Engineer: The target is 30S ribosomal protein S19e, possibly one domain of it: MFKIMDNKVYGIPKATILKKLKRRGKWGGAHTSLNKLTSGIPKHLRGKAKDITKDLIREGLLLSKPTSYGLEVSLNPKRRKEIDEIIHEYLSKE
The template is a nanobody, numbered, like the target, sequentially along the chain: QVQLVESGGGLVQPGRSLRLSCAASGYILSGARVAWYRQAPGKQRELVASILLRSNITYADSVKGRFTISRDNGKNTVYLQMNSLKPEDTAVYYCNVYGTDYWGQGTQVTVSS

Backbone model:
Amino acid sequence: MFKIMDNKVYGIPKATILKKLKRRGKWGGAHTSLNKLTSGIPKHLRGKAKDITKDLIREGLLLSKPTSYGLEVSLNPKRRKEIDEIIHEYLSKE
Amino acid sequence: QVQLVESGGGLVQPGRSLRLSCAASGYILSGARVAWYRQAPGKQRELVASILLRSNITYADSVKGRFTISRDNGKNTVYLQMNSLKPEDTAVYYCNVYGTDYWGQGTQVTVSS
Repeated sequence: MFKIMDNKVYGIPKATILKKLKRRGKWGGAHTSLNKLTSGIPKHLRGKAKDITKDLIREGLLLSKPTSYGLEVSLNPKRRKEIDEIIHEYLSKE
Repeated sequence: QVQLVESGGGLVQPGRSLRLSCAASGYILSGARVAWYRQAPGKQRELVASILLRSNITYADSVKGRFTISRDNGKNTVYLQMNSLKPEDTAVYYCNVYGTDYWGQGTQVTVSS
């Protein structure tokens, strides 16, 4: 029997990362550091946030750029509709 | 490790139904796009259906109205309900986390009179 993650434990940090990049206009060639992405996420979720960022890169929702100071990421503009839908699903309140 | 396991395939007569399941372990499907592909012998793998969240759904034209993709995030599982099956639906069906190299082993669907 596998453990099932709560939507809040996984989905909210996923959407928060995407929303943070979107609010900062970080699309395509406009990258930002991984450390800046985790700074607004609750402390108990920050380790998962870094793992979720790797998943987002793997899925192609984020683009990555290695730099001398570490990994930088941006939103993939080819996936804009899906990114917006994920943000709305987990972070839109009635 | 990431593992996707398809099930529910089989040999059926035309016009019958099958329900395929794709259960994931080691990866959370709820916020990812999950796709069903199929591949007949000697043909390229083709997209059949995909789902993001509950309502962002796409279908190949050849299956629209007959196939329904759905998900159960509590079971970390995606389904493909295949109604009104035709011989041209005969293929190995694979699930995939879209954009990744995470694939299941496939499940055979054979539709034969």
Every structure and binding effect we discuss is computed; none has been measured. The first mutant carries Tyr27→Asn, in the first CDR loop. Is it predicted to bind the target more tightly than the template?

Analyst: No; predicted binding is far weaker. In the template, Tyr27 lies against the target's Asp55 and Glu59 and hydrogen-bonds to Glu59. With Asn27 the model finds no placement it trusts, so there are no new contacts to read. Asparagine is polar but has no aromatic ring, and that loss may be what hurts.

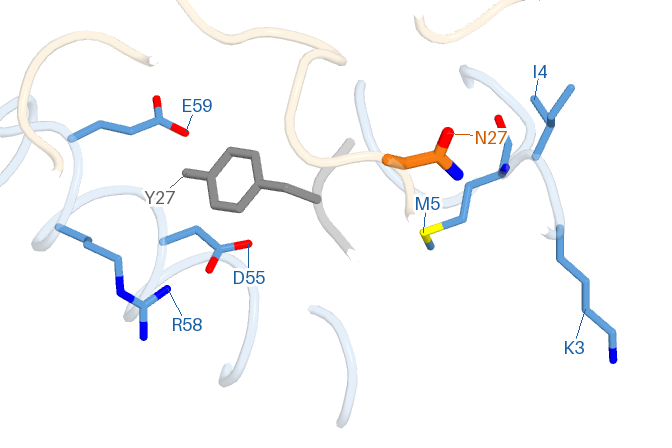
Tyr27→Asn, old side chain gray and new one orange, laid onto the earlier pose near the target's Asp55, Arg58 and Glu59 in blue. The close-ups each come from a single predicted structure, whose polar contacts are dashed; the text counts only contacts that most of the models share.

Engineer: Next is a double mutant: Gly31→Met in the first CDR loop and Thr100→Asp in the third. Does it still hold onto the target as well as before, by prediction?

Analyst: No, it is expected to hold on much less well. Gly31 gives a backbone hydrogen bond to the target's Lys14, and Thr100 rests on Arg58 and Glu59. Neither contact can be traced in the mutant, whose pose is unreliable. Methionine puts a long side chain where there was none, and aspartate brings a negative charge near Glu59; either could be to blame, and the pair can't be separated.

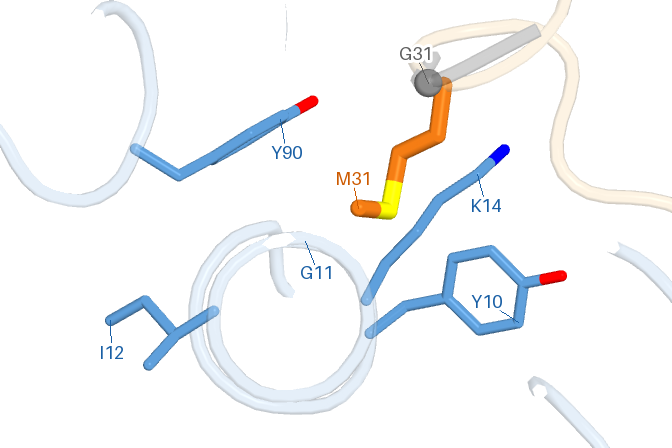
Gly31→Met laid onto the earlier pose, with the target's Tyr10, Lys14 and Tyr90.

Engineer: Ile28→Leu in the first CDR loop, together with Leu52→Phe in the second. Can I order that without worrying about losing predicted binding?

Analyst: No, predicted binding likely drops, and by a lot. Ile28 sits against the target's Met5 and Tyr10, while Leu52 covers Glu82 and Ile86. The mutant's binding mode can't be pinned down. Both replacements are still hydrophobic, so greasiness alone doesn't seem to be enough; shape or size may matter, but which mutation does the harm is unknown.

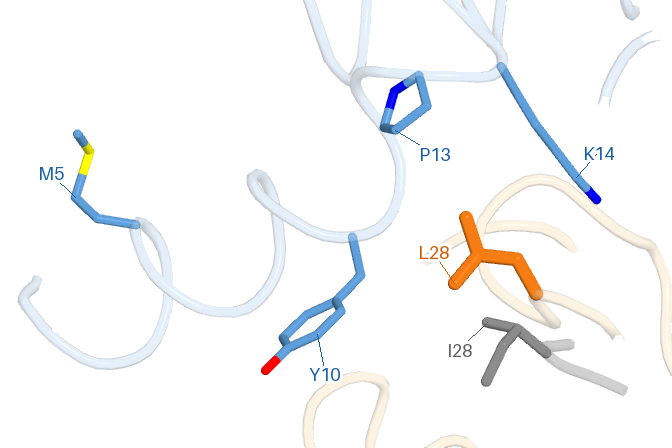
Ile28→Leu beside the target's Met5, Tyr10 and Lys14.

Engineer: Claim: the Leu53→His mutant, changed in the second CDR loop, is a better predicted binder than the template. Agree or disagree?

Analyst: Disagree; it is predicted to bind far worse. Leu53 lies across the target's Glu85, Ile86 and Glu89. Once histidine replaces it, the model no longer commits to a binding mode. Swapping a greasy side chain for a polar ring probably suits Ile86 poorly, and having acids nearby doesn't rescue it.

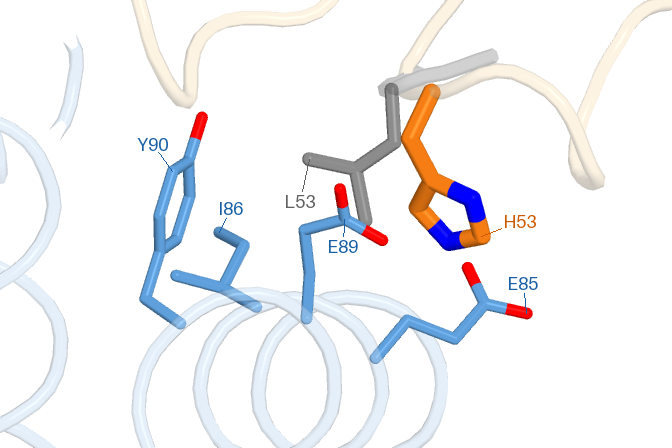
Leu53→His beside the target's Glu85, Ile86, Glu89 and Tyr90.

Engineer: The template is still the starting sequence, then. Does Ala32→Lys, in the first CDR loop, lose predicted affinity for the target?

Analyst: Yes, a large loss of affinity is predicted. Ala32 makes only slight contact with the target's Lys14 and Glu59, yet the mutant has no dependable pose. Lysine is much bigger than alanine and carries the same charge as Lys14, which may outweigh any attraction to Glu59.

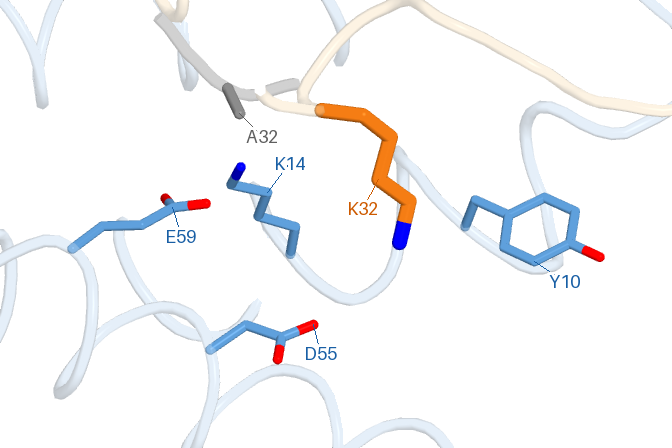
Ala32→Lys beside the target's Tyr10, Lys14, Asp55 and Glu59.

Engineer: Now two neighbors in the second CDR loop change at once: Leu52→Met and Leu53→Gln. With respect to the target, is this mutant predicted to bind more tightly?

Analyst: No; predicted binding is much weaker. Leu52 covers the target's Glu82 and Ile86, and Leu53 covers Glu85, Ile86 and Glu89. Neither replacement has a contact we can trust. Methionine stays hydrophobic while glutamine is polar, so the glutamine may be the costlier change, but this pair can't prove it.

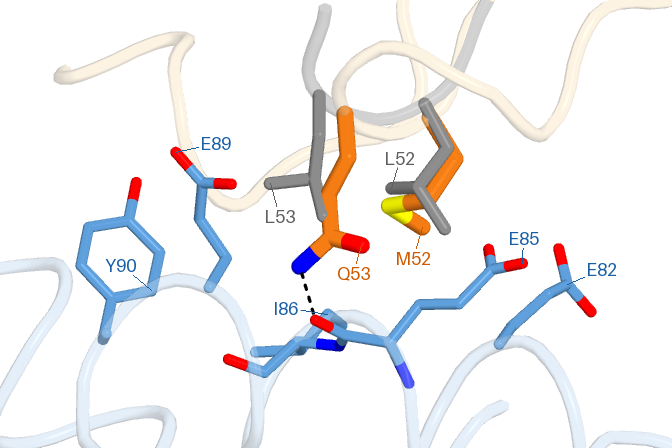
Leu52→Met and Leu53→Gln beside the target's Glu82, Glu85, Ile86 and Glu89.

Engineer: Tyr27→Ile in the first CDR loop comes with Tyr102→His in the third. Is this mutant expected to hold onto the target as well as the template does?

Analyst: No, it is predicted to hold on far less well. Tyr27 touches the target's Asp55 and Glu59 and hydrogen-bonds to Glu59; Tyr102 both packs against and hydrogen-bonds to Arg58. The model offers no solid pose for the mutant. Isoleucine can't form tyrosine's side-chain hydrogen bond, a likely cost, though histidine may add its own.

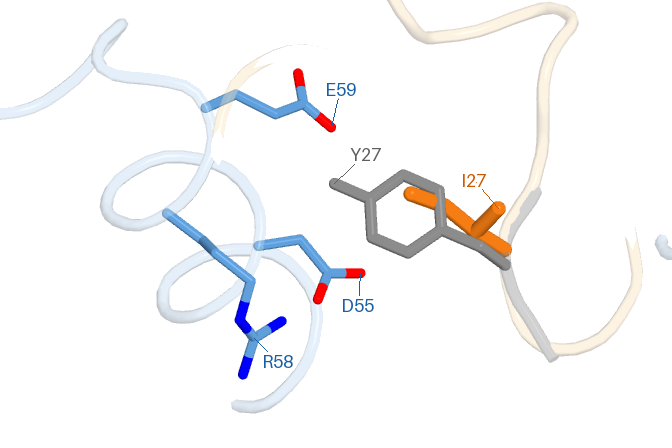
Tyr27→Ile laid onto the earlier pose, with the target's Asp55, Arg58 and Glu59.

Engineer: Can I order Gly99→Val, in the third CDR loop, without worrying about predicted binding?

Analyst: No, a steep drop is predicted. Gly99 only grazes the target's Arg58 and Glu59, so there is little contact to lose, but the valine mutant gives no trustworthy pose. Valine is bulkier and has nothing polar to offer two charged neighbors, which may explain it.

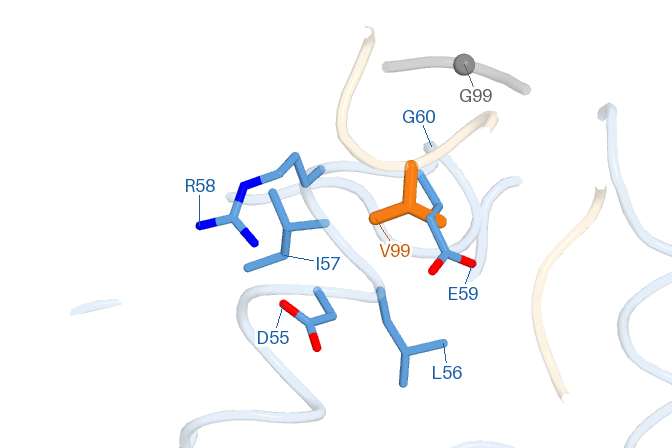
Gly99→Val laid onto the earlier pose, with the target's Asp55, Arg58 and Glu59.

Engineer: Back to position 53, this time Leu53→Glu. Claim: it is a better predicted binder than the template. Agree or disagree?

Analyst: Disagree; it is predicted to be much worse. The leucine lies on the target's Glu85, Ile86 and Glu89, and the mutant's placement is too uncertain to give a replacement contact. Here the likely reason is simple: a negative side chain facing two glutamates should be repelled.

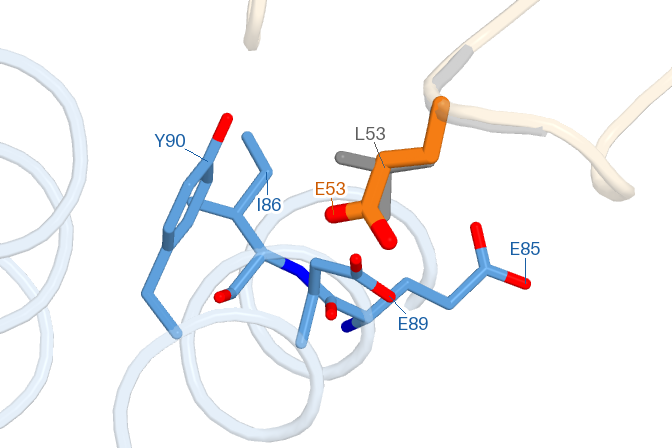
Leu53→Glu laid onto the earlier pose, with the target's Glu85, Ile86, Glu89 and Tyr90.

Engineer: Gly31→Glu, on its own. Does it lose predicted affinity?

Analyst: Yes, and heavily, according to the prediction. Gly31 supplies a backbone hydrogen bond to the target's Lys14; with glutamate there, the pose is no longer credible. Opposite charge near Lys14 might look helpful, so the cost may come from placing any sizable side chain where glycine has none.

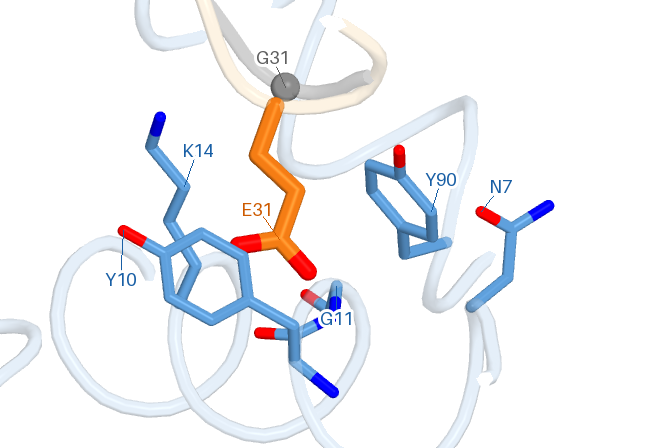
Gly31→Glu laid onto the earlier pose, with the target's Asn7, Tyr10, Lys14 and Tyr90.

Engineer: And the shorter acid, Gly31→Asp? Is it predicted to bind the target more tightly than the template?

Analyst: No; it is predicted to bind far more weakly. The template contact is the same backbone hydrogen bond to the target's Lys14, and again nothing reliable replaces it. Aspartate is smaller than glutamate but still adds a side chain, so lack of room remains the plausible reading.

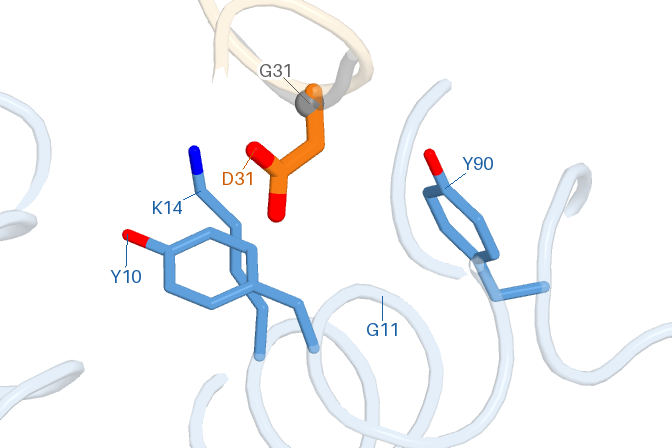
Gly31→Asp laid onto the earlier pose, with the target's Tyr10, Gly11, Lys14 and Tyr90.

Engineer: Tyr27→Thr keeps a hydroxyl group but drops the ring. Does that mutant still hold on as well, by prediction?

Analyst: No, much less well, the model expects. Tyr27's packing on the target's Asp55 and Glu59, and its hydrogen bond to Glu59, have no dependable successor. Since threonine can still hydrogen-bond, the missing aromatic bulk is the likelier problem.

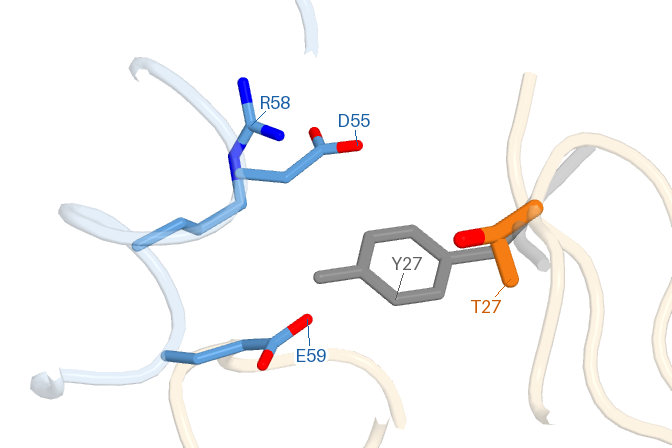
Tyr27→Thr laid onto the earlier pose, with the target's Asp55, Arg58 and Glu59.

Engineer: Two tyrosines in the third CDR loop change together: Tyr98→Phe and Tyr102→Met. Can I order this one and expect predicted binding to hold?

Analyst: No, predicted binding likely falls sharply. Tyr98 makes only faint contact with the target's Glu59 and Arg79, whereas Tyr102 packs on Arg58 and hydrogen-bonds to it. The mutant's pose is not believable. Methionine can't replace that side-chain hydrogen bond, which makes it a reasonable suspect, but the two mutations were never separated.

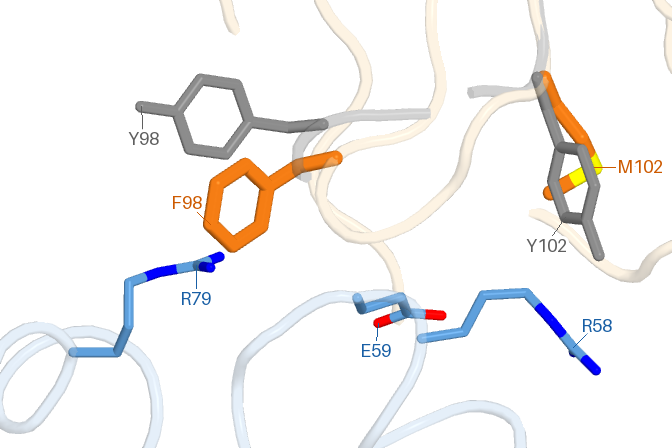
Tyr98→Phe and Tyr102→Met laid onto the earlier pose, with the target's Arg58, Glu59 and Arg79.

Engineer: Tyr27→Asn returns, now paired with Leu52→Asn in the second CDR loop. Claim: this mutant is predicted to beat the template. Agree or disagree?

Analyst: Disagree; it is predicted to be far worse. At stake are Tyr27's contacts with the target's Asp55 and Glu59, and Leu52's with Glu82 and Ile86. No firm pose emerges. Tyr27→Asn was already predicted to be very damaging alone, so the pair says little about Leu52→Asn, though a polar side chain is a doubtful match for Ile86.

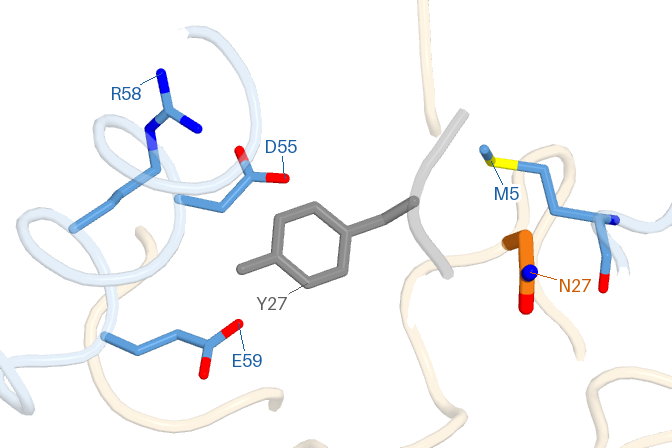
Tyr27→Asn laid onto the earlier pose, with the target's Met5, Asp55, Arg58 and Glu59.

Engineer: Ser30→Thr, in the first CDR loop. Does it lose predicted affinity for the target?

Analyst: No, it is predicted to gain affinity, and plainly so. Ser30 made a backbone hydrogen bond to the target's Tyr90. Thr30 instead packs on Asn7 and Tyr10, and its backbone hydrogen-bonds to Lys14. Threonine's extra methyl group probably helps with the packing. This mutant becomes the template, so Thr30 is carried forward.

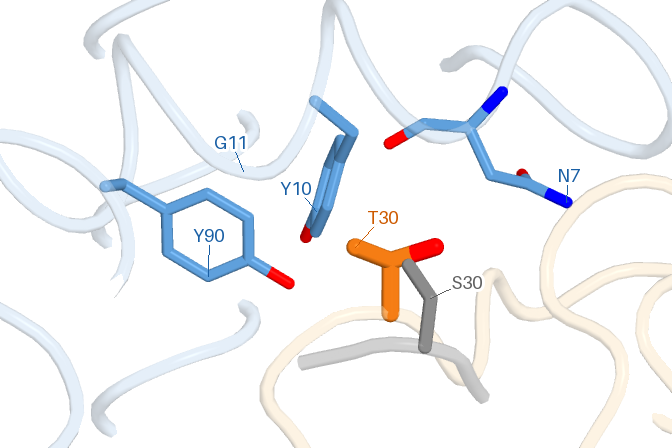
Ser30→Thr beside the target's Asn7, Tyr10, Gly11 and Tyr90.

Engineer: On the Thr30 template, position 99 changes again: Gly99→Asn. Is it predicted to bind the target more tightly?

Analyst: Yes, clearly more tightly by prediction. Glycine only brushed the target's Arg58 and Glu59. The asparagine side chain hydrogen-bonds to the backbone of Arg58 and packs on Glu59. A polar side chain can make that bond where valine could not, a likely reason the two mutants differ. Asn99 joins Thr30 in the template.

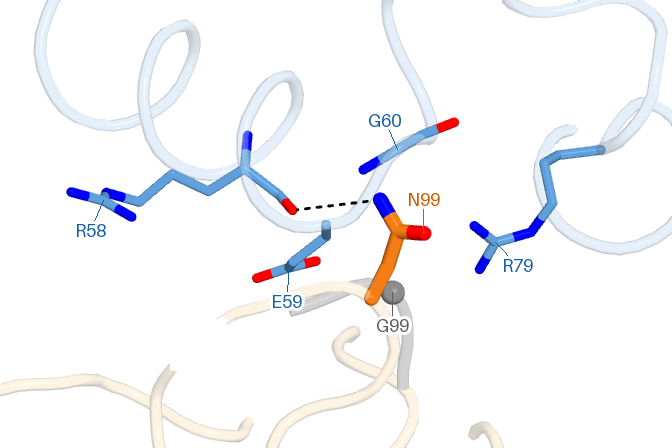
Gly99→Asn beside the target's Arg58, Glu59, Gly60 and Arg79.

Engineer: Ala32→Gly trims that residue to nothing. Does the mutant still hold onto the target as well as the new template, by prediction?

Analyst: No, it is predicted to hold on far less well. Alanine had only slight contact with the target's Lys14 and Glu59, and the mutant gives no pose worth reading. The contacts don't explain so large a loss. Glycine's greater flexibility may loosen the loop, but that is a guess.

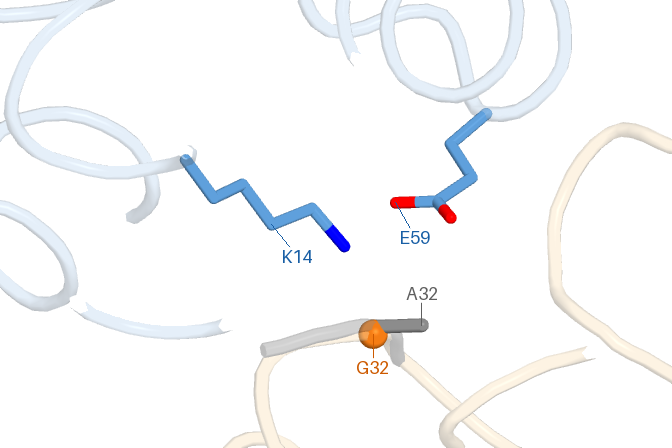
Ala32→Gly laid onto the earlier pose, with the target's Lys14 and Glu59.

Engineer: Ile28→Leu again, now with Tyr98→Ser in the third CDR loop. Can I order it without worrying about predicted binding?

Analyst: No, a large drop is predicted. In this template Ile28 packs on the target's Asn7 and Tyr10, and Tyr98 packs on Arg79. The mutant leaves both unresolved. Serine is far smaller than tyrosine and has no ring to lay on Arg79, a likely cost, but leucine's share is unknown. Thr30 and Asn99 stay in place.

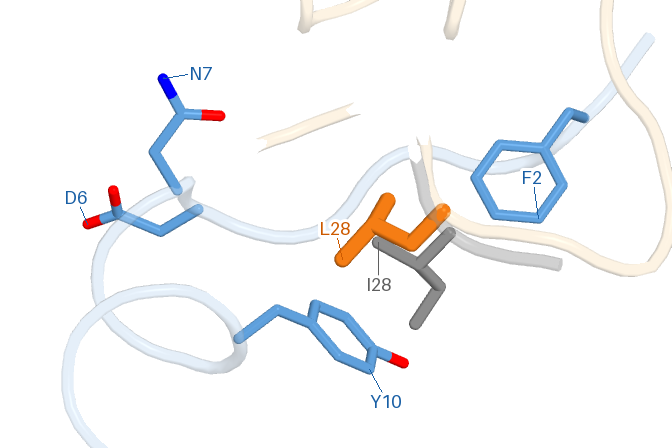
Ile28→Leu beside the target's Phe2, Asp6, Asn7 and Tyr10.

Engineer: Leu53→Gly in the second CDR loop, combined with Val97→Leu in the third. Claim: this is a better predicted binder than the template. Agree or disagree?

Analyst: Agree, it is predicted to bind plainly better. Leu53 packed on the target's Glu85, Glu89 and Tyr90; Gly53 hardly meets Glu89 and Tyr90. Val97 had slight contact with Glu59, and Leu97 packs on it, perhaps because it is larger.

The binder also shifts. Gly26 gains a backbone hydrogen bond to Arg58, while Tyr27 packs on Arg58 and its side chain bonds to the backbone of Asp55. In exchange, Thr30 loses its bonds to Asn7 and Lys14, and Arg33 its salt bridge with Glu82. The gain can't be assigned to either mutation. Both enter the template.

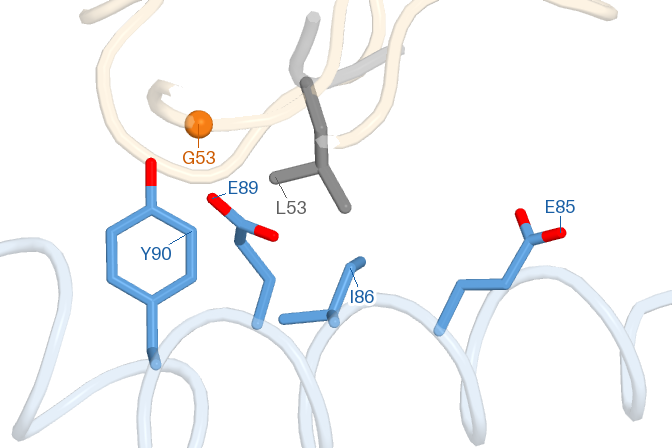
Leu53→Gly beside the target's Glu85, Ile86, Glu89 and Tyr90.

Engineer: Which design stands as the overall best?

Analyst: This last mutant, with Ser30→Thr, Leu53→Gly, Val97→Leu and Gly99→Asn. It is predicted to bind far better than the starting design, in a pose the model holds with confidence: QVQLVESGGGLVQPGRSLRLSCAASGYILTGARVAWYRQAPGKQRELVASILGRSNITYADSVKGRFTISRDNGKNTVYLQMNSLKPEDTAVYYCNLYNTDYWGQGTQVTVSS

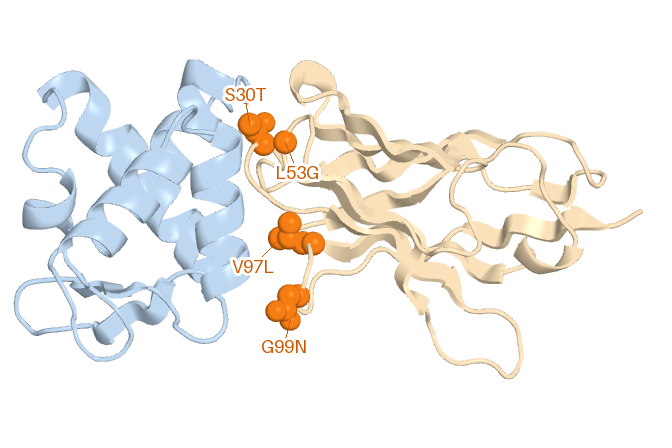
The whole final complex, target pale blue and binder pale orange, with the side chains that differ from the start as orange spheres.

Engineer: So what does this target want from a binder?

Analyst: The predictions favor an aromatic side chain at 27, set against the target's Asp55, Arg58 and Glu59. Asparagine and threonine each fail there alone, and isoleucine fails in a pair. They favor keeping Gly31 bare, since aspartate and glutamate fail alone and methionine in company, and keeping Ala32, since both larger and smaller replacements fail. Threonine suits position 30, where it ends up against Met5.

At 99, asparagine is favored over glycine and valine; in the final pose it packs on Arg79 and Glu82 and hydrogen-bonds to Glu82.

The target's stretch from Glu82 to Glu89 is rich in acids, with Ile86 among them. Leu52 covers Glu85, Ile86 and Glu89 in the final pose, and Arg33 forms a salt bridge with Glu85, so a greasy residue and a positive one both have a place here. At 53, avoid glutamate and histidine; glycine is accepted alongside Leu97, though neither's share is known.

Doubt remains where mutations came only in pairs. Ile28, Leu52, Tyr98 and Tyr102 are safest left alone, because every mutant that changed them was predicted to be much worse, but none was tested singly.